Biochemist: The surface our nanobody covers is a patch of loops and helices on a thioredoxin-like protein from the Chryseobacterium group.

The target is: MKTKITTSILLLFFTFSFSQQKYDDWEIAKKESQISNKKILIILTGSEWCKPCVKMEKNVIENTEFISYANLNLIILEINLKRHMDYDTKLVKDYVYFRDKYQANSLPSLILVNSEGKEISKISTGLNSLEKIMKELIKYK

The starting binder, numbered sequentially rather than by an antibody scheme, is: QVQLVETGGGLVQPGGSLRLSCTASGFTFSDYSMTWYRQAPGKQRELVAVIDYGDGSTNYTDSVRGRFTISRDNTKNMVYLQMNSLKPEDTAVYYCNVPYSKSWGQGTQVTVSS

The predicted pose of the binder on its target:
Amino acid sequence: MKTKITTSILLLFFTFSFSQQKYDDWEIAKKESQISNKKILIILTGSEWCKPCVKMEKNVIENTEFISYANLNLIILEINLKRHMDYDTKLVKDYVYFRDKYQANSLPSLILVNSEGKEISKISTGLNSLEKIMKELIKYK
Amino acid sequence: QVQLVETGGGLVQPGGSLRLSCTASGFTFSDYSMTWYRQAPGKQRELVAVIDYGDGSTNYTDSVRGRFTISRDNTKNMVYLQMNSLKPEDTAVYYCNVPYSKSWGQGTQVTVSS
């Protein structure tokens, strides 16, 4: 009897831990935000070539507390640039647009916006700290 | 603001060598991969070489592999390109940058001609 209860608890725990929906297209993210009435978190990053980006990914984006909060409360728009991409690609054009619109000139950057793209909050420092990021996001639940 | 200053270009004969230097400022240099690009007249800017942060892993476009060597000095915020066995098709303006920076240096002209 003890073994069966423990196994069931572990299985439920694993199903919560690893699912996160990410979008890479603004118009899709905007539609999902409008349908769900969730704010959009724009993640500008470069996980292959940017050390602070790698740290944010590991310490925050992959953390189960962040994933659980984001699945319930946010639409994630992730612009993850490879080390080299042609500037006429859509992903690079989108990066340039958001960088300039929100004055997010460093990588990584997090920008919380409403469904129309109006800036609610921007985090450009301390992005390897789960506590700092969650504290800021929770303010706008 | 990101600033890049490229130096070391010049006129050389085929088979010759040059060493390009790049001084970078306005960001934490050691945290980012650095890249050399080149642009020949009438052509798009193309990737030449990359050096990653951390362990300094390198990669090169096929046309320069084995002839060019990228290196970096994190204490001086510098990236270098050693160019050996130069060919006429290496003639271009050479630029260094952090990926996706909106700032570019003036570049340095390399001309390989007999």
């Amino acid at each position: 009897m003890k073994t069966k209860i423990t196994t069931s608890i572990l299985l439920l725990f694993f199903t919560f831990s690893f699912s996160q929906q990410k979008y890479d297209d603004w118009e899709i993210a905007k539609k999902e935000s409008q349908i769900s009435n969730k704010k959009i978190l724009i993640i500008l990053t470069g996980s292959e070539w940017c050390k602070p980006c790698v740290k944010m990914e590991k310490n925050v984006i992959e953390n189960t507390e962040f994933i659980s909060y984001a699945n319930l409360n946010l639409i994630i728009l992730e612009i993850n640039l490879k080390r080299h991409m042609d500037y006429d690609t859509k992903l690079v054009k989108d990066y340039v647009y958001f960088r300039d619109k929100y004055q997010a000139n460093s990588l990584p950057s997090l920008i919380l916006v409403n469904s129309e793209g109006k800036e609610i909050s921007k985090i450009s420092t301390g992005l390897n700290s789960l506590e700092k990021i969650m504290k800021e996001l929770i303010k706008y639940k | 603001q990101v600033q890049l200053v490229e130096t070391g270009g010049g006129l050389v004969q085929p088979g010759g060598s040059l060493r390009l230097s790049c001084t970078a400022s306005g960001f934490t240099f050691s945290d980012y991969s650095m890249t050399w690009y080149r642009q020949a007249p009438g052509k798009q800017r193309e990737l030449v070489a990359v050096i990653d942060y951390g362990d300094g892993s390198t990669n090169y476009t096929d046309s320069v592999r084995g002839r060019f060597t990228i290196s970096r000095d994190n204490t001086k915020n510098m990236v270098y390109l050693q160019m050996n066995s130069l060919k006429p098709e290496d003639t271009a303006v050479y630029y260094c940058n952090v990926p996706y920076s909106k700032s570019w240096g003036q570049g340095t002209q390399v001309t390989v001609s007999s």

Structural biologist: Every structure and outcome here is computed, with nothing measured in a lab. Each step is compared with the baseline, the best design so far.

Biochemist: Is Ser33→Asp, in CDR1, an improvement?

Structural biologist: No, it's a predicted setback. Asp33 gains a salt bridge to target Arg83 but loses serine's hydrogen bonds to the backbone of target Trp49. Binder Asp31 also trades its backbone bond with target Lys51 for a salt bridge, suggesting that charge pairs don't replace backbone pairing.

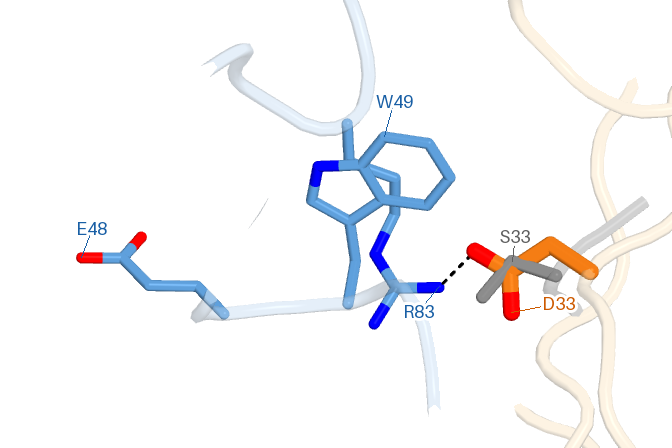
Ser33→Asp, with the old side chain gray, the new one orange, and target Glu48, Trp49 and Arg83 blue. Each close-up shows one of several predicted models, with close polar atoms joined by dashes; the description keeps to bonds found in a majority of the models.

Biochemist: Following Lys102→Phe, in CDR3, how does the binder compare?

Structural biologist: It's predicted to bind worse. Lysine pairs with target Asp100, though near the like-charged Arg99; phenylalanine instead lies against target Met85, Tyr87, Val92, Tyr95 and Val96. Binder Tyr100 loses contacts with target Leu81, Lys82 and Met85, which may offset that packing.

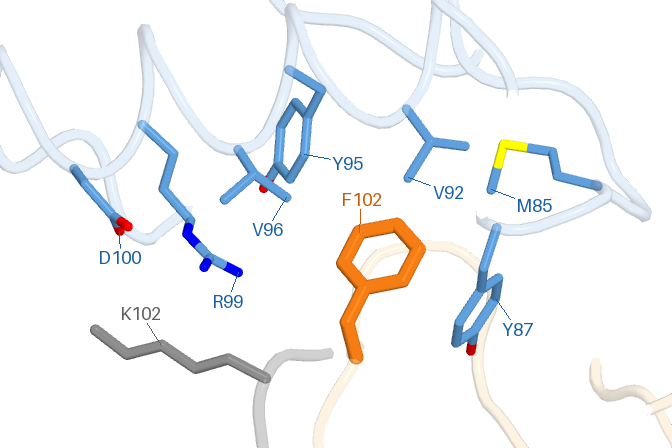
Lys102→Phe near target Tyr87, Tyr95, Arg99 and Asp100.

Biochemist: Could Val50→Asp/Lys102→Phe give a tighter hold?

Structural biologist: Yes, the modelled hold is tighter, and this becomes the baseline. In CDR2, valine merely touches target Arg83, whereas aspartate forms a salt bridge with it and a hydrogen bond to target His84. Since Phe102 alone fares worse, Asp50 makes the difference in this pairing.

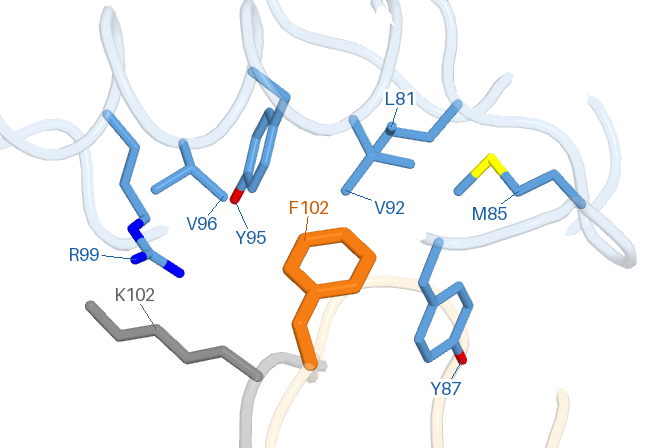
Lys102→Phe among target Leu81, Tyr87, Val92 and Tyr95, with the old binder overlaid on the new pose.

Biochemist: Which way does Tyr53→Leu, in CDR2, shift affinity?

Structural biologist: Sharply downward, by prediction. Tyrosine rests against target Trp49 and Lys51, perhaps needing its flat ring to do so. The variant can't be placed reliably, so its contacts are unknown.

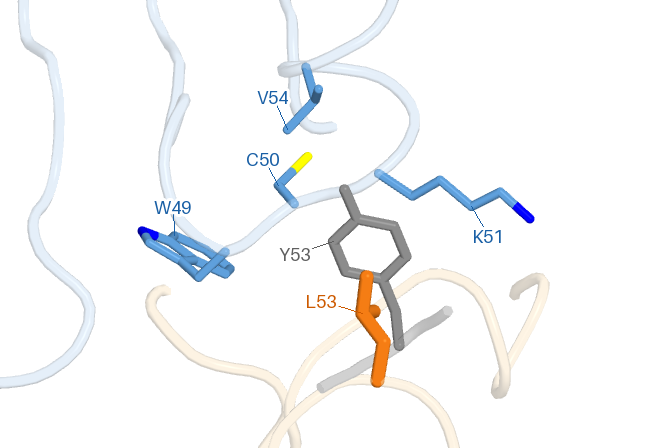
Tyr53→Leu beside target Trp49, Cys50, Lys51 and Val54.

Biochemist: Does Ser33→Lys/Phe102→Ala hurt or help?

Structural biologist: It hurts predicted binding badly, leaving no trustworthy pose. Lysine may repel target Arg83, and alanine removes the ring nestled against target Val92, Tyr95 and Val96. Either could be responsible.

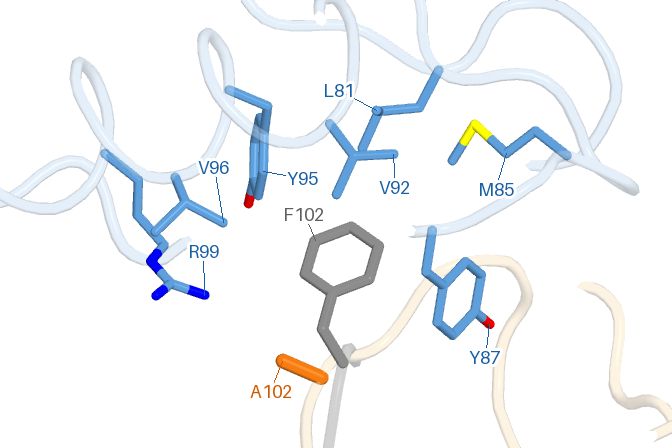
Phe102→Ala, overlaid on the earlier pose, near target Tyr87, Val92, Tyr95 and Val96.

Biochemist: Does Ser101→Asn, in CDR3, improve on the baseline?

Structural biologist: Yes, it's a predicted improvement and carries forward. Serine only grazes target Tyr87, while asparagine hydrogen-bonds to it through the binder's backbone. Binder Ser33 also gains a bond to target Arg83, so the benefit may come from how the loops settle.

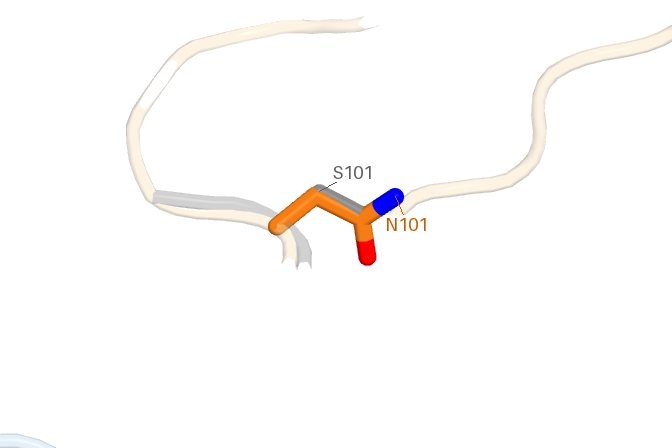
Ser101→Asn, with no target residue near enough to draw.

Biochemist: How does the binder compare after Asn101→Gly?

Structural biologist: It's expected to bind worse. The pose moves, the backbone bond switches from target Tyr87 to Arg99, and binder Ser33 lets go of target Arg83. Glycine's flexibility may unsettle the loop.

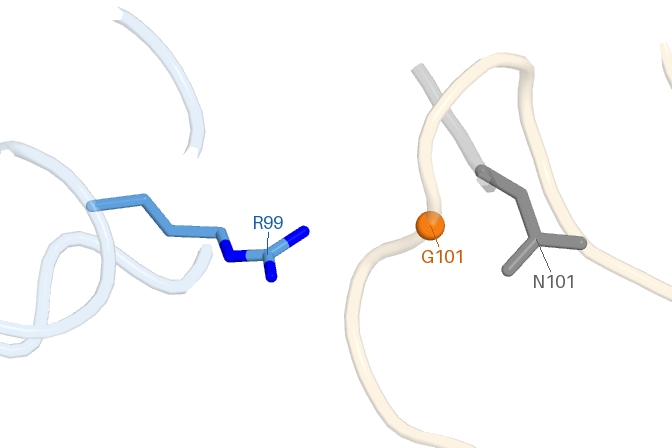
Asn101→Gly beside target Arg99.

Biochemist: With Asn101 in place, could Tyr53→Leu tighten the hold?

Structural biologist: No, the computed hold is far looser. Leucine still touches target Trp49 and Lys51 but misses Cys50, and the binder loses hydrogen bonds to target Arg83 and His84. A branched side chain seems a poor substitute for the ring.

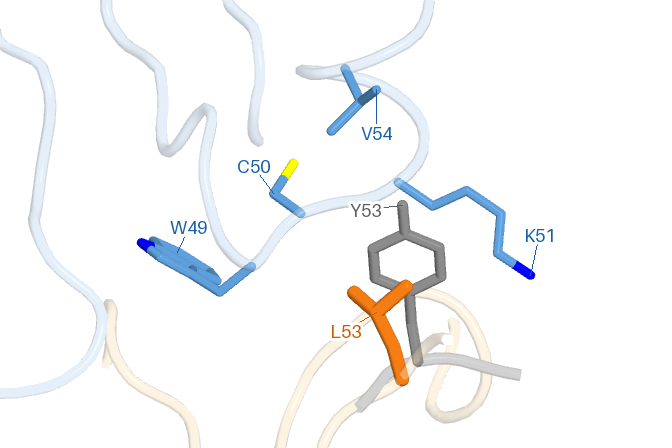
Tyr53→Leu near target Trp49, Cys50, Lys51 and Val54.

Biochemist: Where does Asp31→Tyr/Asn97→Gly/Pro99→Leu move affinity?

Structural biologist: Steeply downward, in the prediction. In CDR1, Tyr31 keeps the backbone bond to target Lys51. In CDR3, Leu99 touches target Trp49 and Arg83 as proline does, while Gly97 loses asparagine's hydrogen bond to target Tyr87. That loss may matter, but no change is isolated.

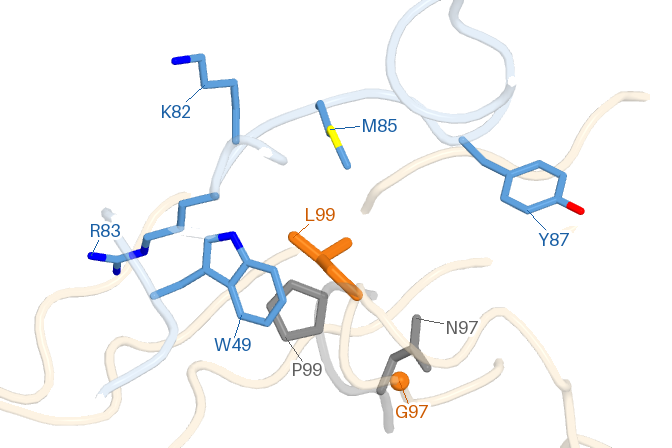
Pro99→Leu/Asn97→Gly near target Trp49, Arg83 and Tyr87.

Biochemist: Does Tyr53→Phe help or hurt?

Structural biologist: Neither; predicted binding is about the same, so Tyr53 stays. Phenylalanine keeps the packing against target Trp49, Cys50 and Lys51 and adds Val54. Set beside leucine, this suggests the ring matters more than the hydroxyl.

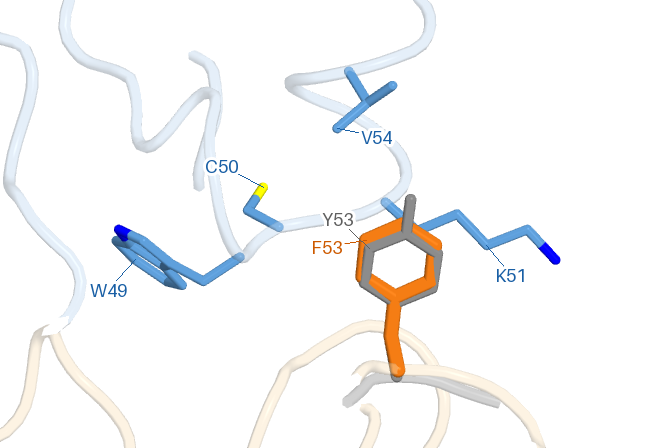
Tyr53→Phe beside target Trp49, Cys50, Lys51 and Val54.

Biochemist: Is Tyr32→Phe/Ser33→Lys/Asp50→Ser an improvement?

Structural biologist: No, it's a large predicted setback, with no dependable pose. The original side chains hydrogen-bond to the target's Leu107 backbone, Arg83 and His84, respectively. Both variants carrying Lys33 fare badly, but neither tests it alone.

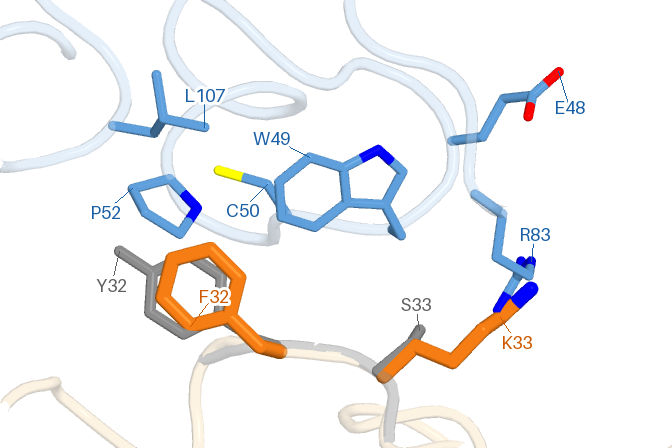
Tyr32→Phe/Ser33→Lys, overlaid on the earlier pose, near target Trp49, Arg83 and Leu107.

Biochemist: Following Pro99→Arg/Tyr100→Phe, how does binding compare?

Structural biologist: It's modelled as worse. Arg99 adds hydrogen bonds to the target backbone at Lys82 and Arg83, but Phe100 lacks tyrosine's contact with target Leu107, and binder Thr35 and Tyr37 lose contacts with target His84. Positive charge may suit this basic loop poorly.

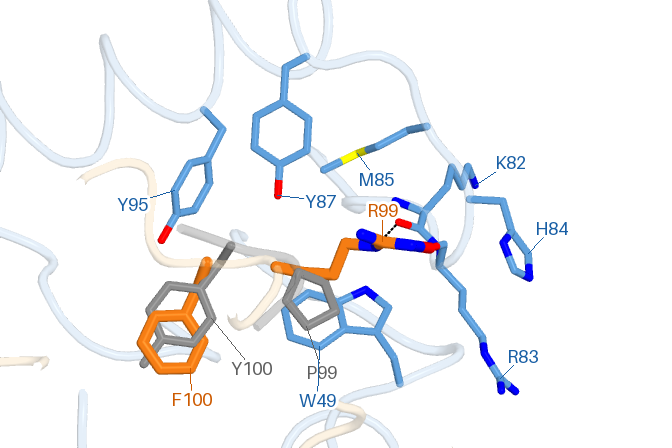
Pro99→Arg/Tyr100→Phe near target Trp49, Lys82, Arg83 and His84.

Biochemist: Could Asp52→Phe, in CDR2, strengthen the hold?

Structural biologist: No, a much looser hold is predicted. A salt bridge to target Arg83 becomes simple packing, and other bonds to target Arg83 and His84 disappear. The bulky ring plausibly disrupts this polar network.

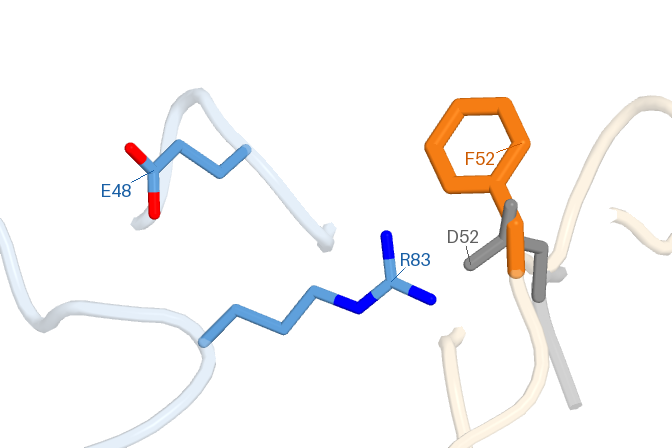
Asp52→Phe beside target Glu48 and Arg83.

Biochemist: In which direction does Thr35→Tyr, in CDR1, shift affinity?

Structural biologist: Downward, as modelled. Threonine touches target His84; tyrosine instead lies against target Arg83 and bonds to its backbone. Binder Tyr37 and Asn97 lose their bonds to target His84 and Tyr87, perhaps through crowding.

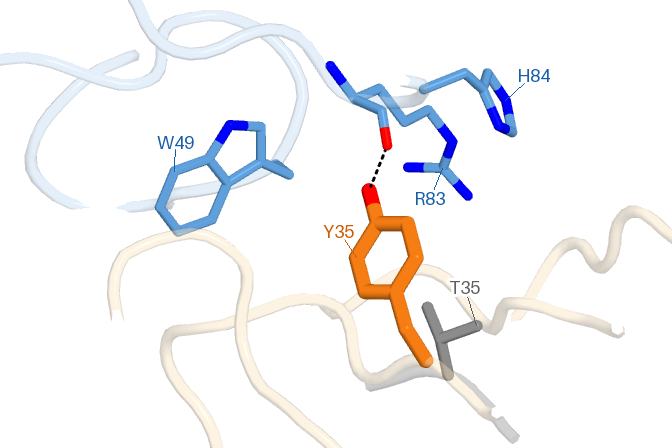
Thr35→Tyr near target Trp49, Arg83 and His84.

Biochemist: Does Ser33→Asp/Thr58→Ser/Tyr100→Phe hurt or help?

Structural biologist: It helps predicted binding and becomes the baseline. Asp33 forms a salt bridge with target Arg83 as binder Asp52 loses its own, and this time keeps the backbone bond to target Trp49. Phe100 touches target Trp49 and Leu107 as tyrosine does, and position 58, in CDR2, makes no lasting contact either way. Keeping that backbone bond may explain the contrast with Ser33→Asp alone, but credit belongs to the combination.

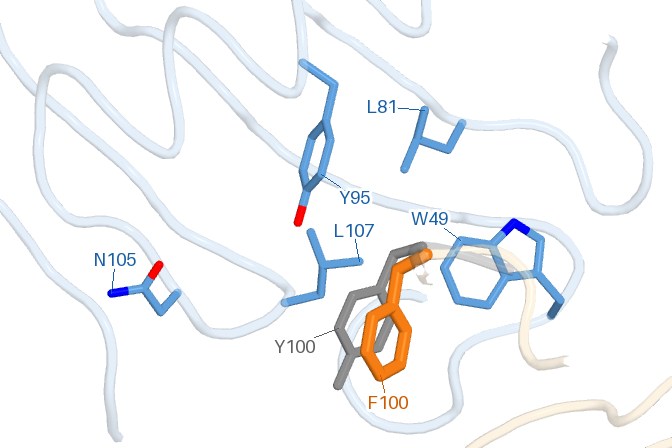
Tyr100→Phe among target Trp49, Leu81, Tyr95 and Leu107.

Biochemist: Is Asp31→Ile an improvement?

Structural biologist: No, it's predicted to be far worse. Aspartate pairs backbones with target Lys51 and touches Pro52. Isoleucine could in principle do both, and without a reliable pose the contacts don't explain the drop.

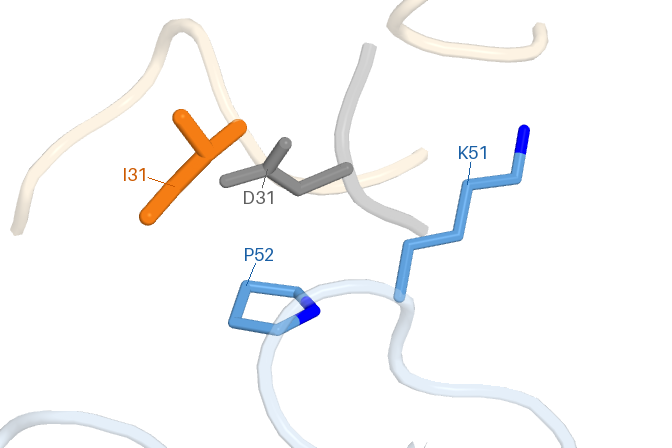
Asp31→Ile beside target Lys51 and Pro52.

Biochemist: After Asp33→Glu/Asp50→Asn, how does the binder compare?

Structural biologist: It's computed to bind worse. Glu33 keeps the salt bridge to target Arg83, but Asn50 loses contact with that arginine and touches target His84 without aspartate's hydrogen bond. The lost charge or glutamate's extra length could be responsible.

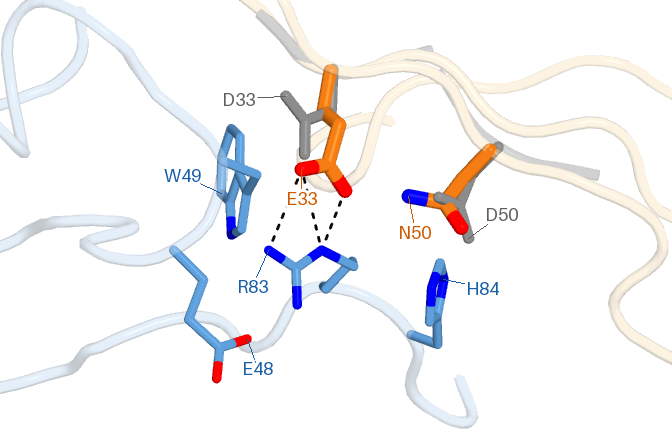
Asp33→Glu/Asp50→Asn near target Trp49, Arg83 and His84.

Biochemist: Which design is best overall?

Structural biologist: The one carrying Ser33→Asp/Val50→Asp/Thr58→Ser/Tyr100→Phe/Ser101→Asn/Lys102→Phe, predicted to bind far better than the start, with a confidently modelled interface.

Its sequence is: QVQLVETGGGLVQPGGSLRLSCTASGFTFSDYDMTWYRQAPGKQRELVADIDYGDGSSNYTDSVRGRFTISRDNTKNMVYLQMNSLKPEDTAVYYCNVPFNFSWGQGTQVTVSS

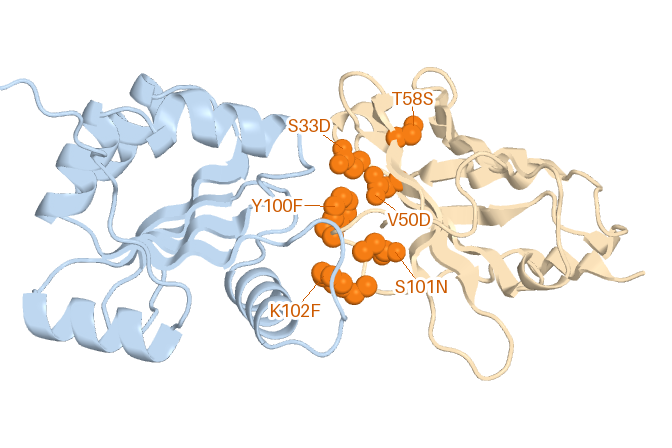
The whole final complex, with the target pale blue, the binder pale orange, and side chains that differ from the start as orange spheres.

Biochemist: What does this target want from a binder?

Structural biologist: The predictions favor aspartates at binder positions 33 and 50, facing target Arg83 and His84, provided binder Asp31 and Asp33 keep their backbone pairing with target Lys51 and Trp49. They favor an aromatic ring at binder position 53, which joins Tyr32, Pro99 and Phe100 around the target's Trp49. Binder Asn97 and the backbone of Asn101 bond to target Tyr87, while binder Phe102 covers the neighboring hydrophobic patch, though it comes out ahead only alongside Asp50.

In the binder, they disfavor leucine at 53, isoleucine at 31, glycine at 101 and bulky rings at 35 or 52. Positive charge at 33 or 99 also looks unfavorable, although that evidence comes only from combined changes.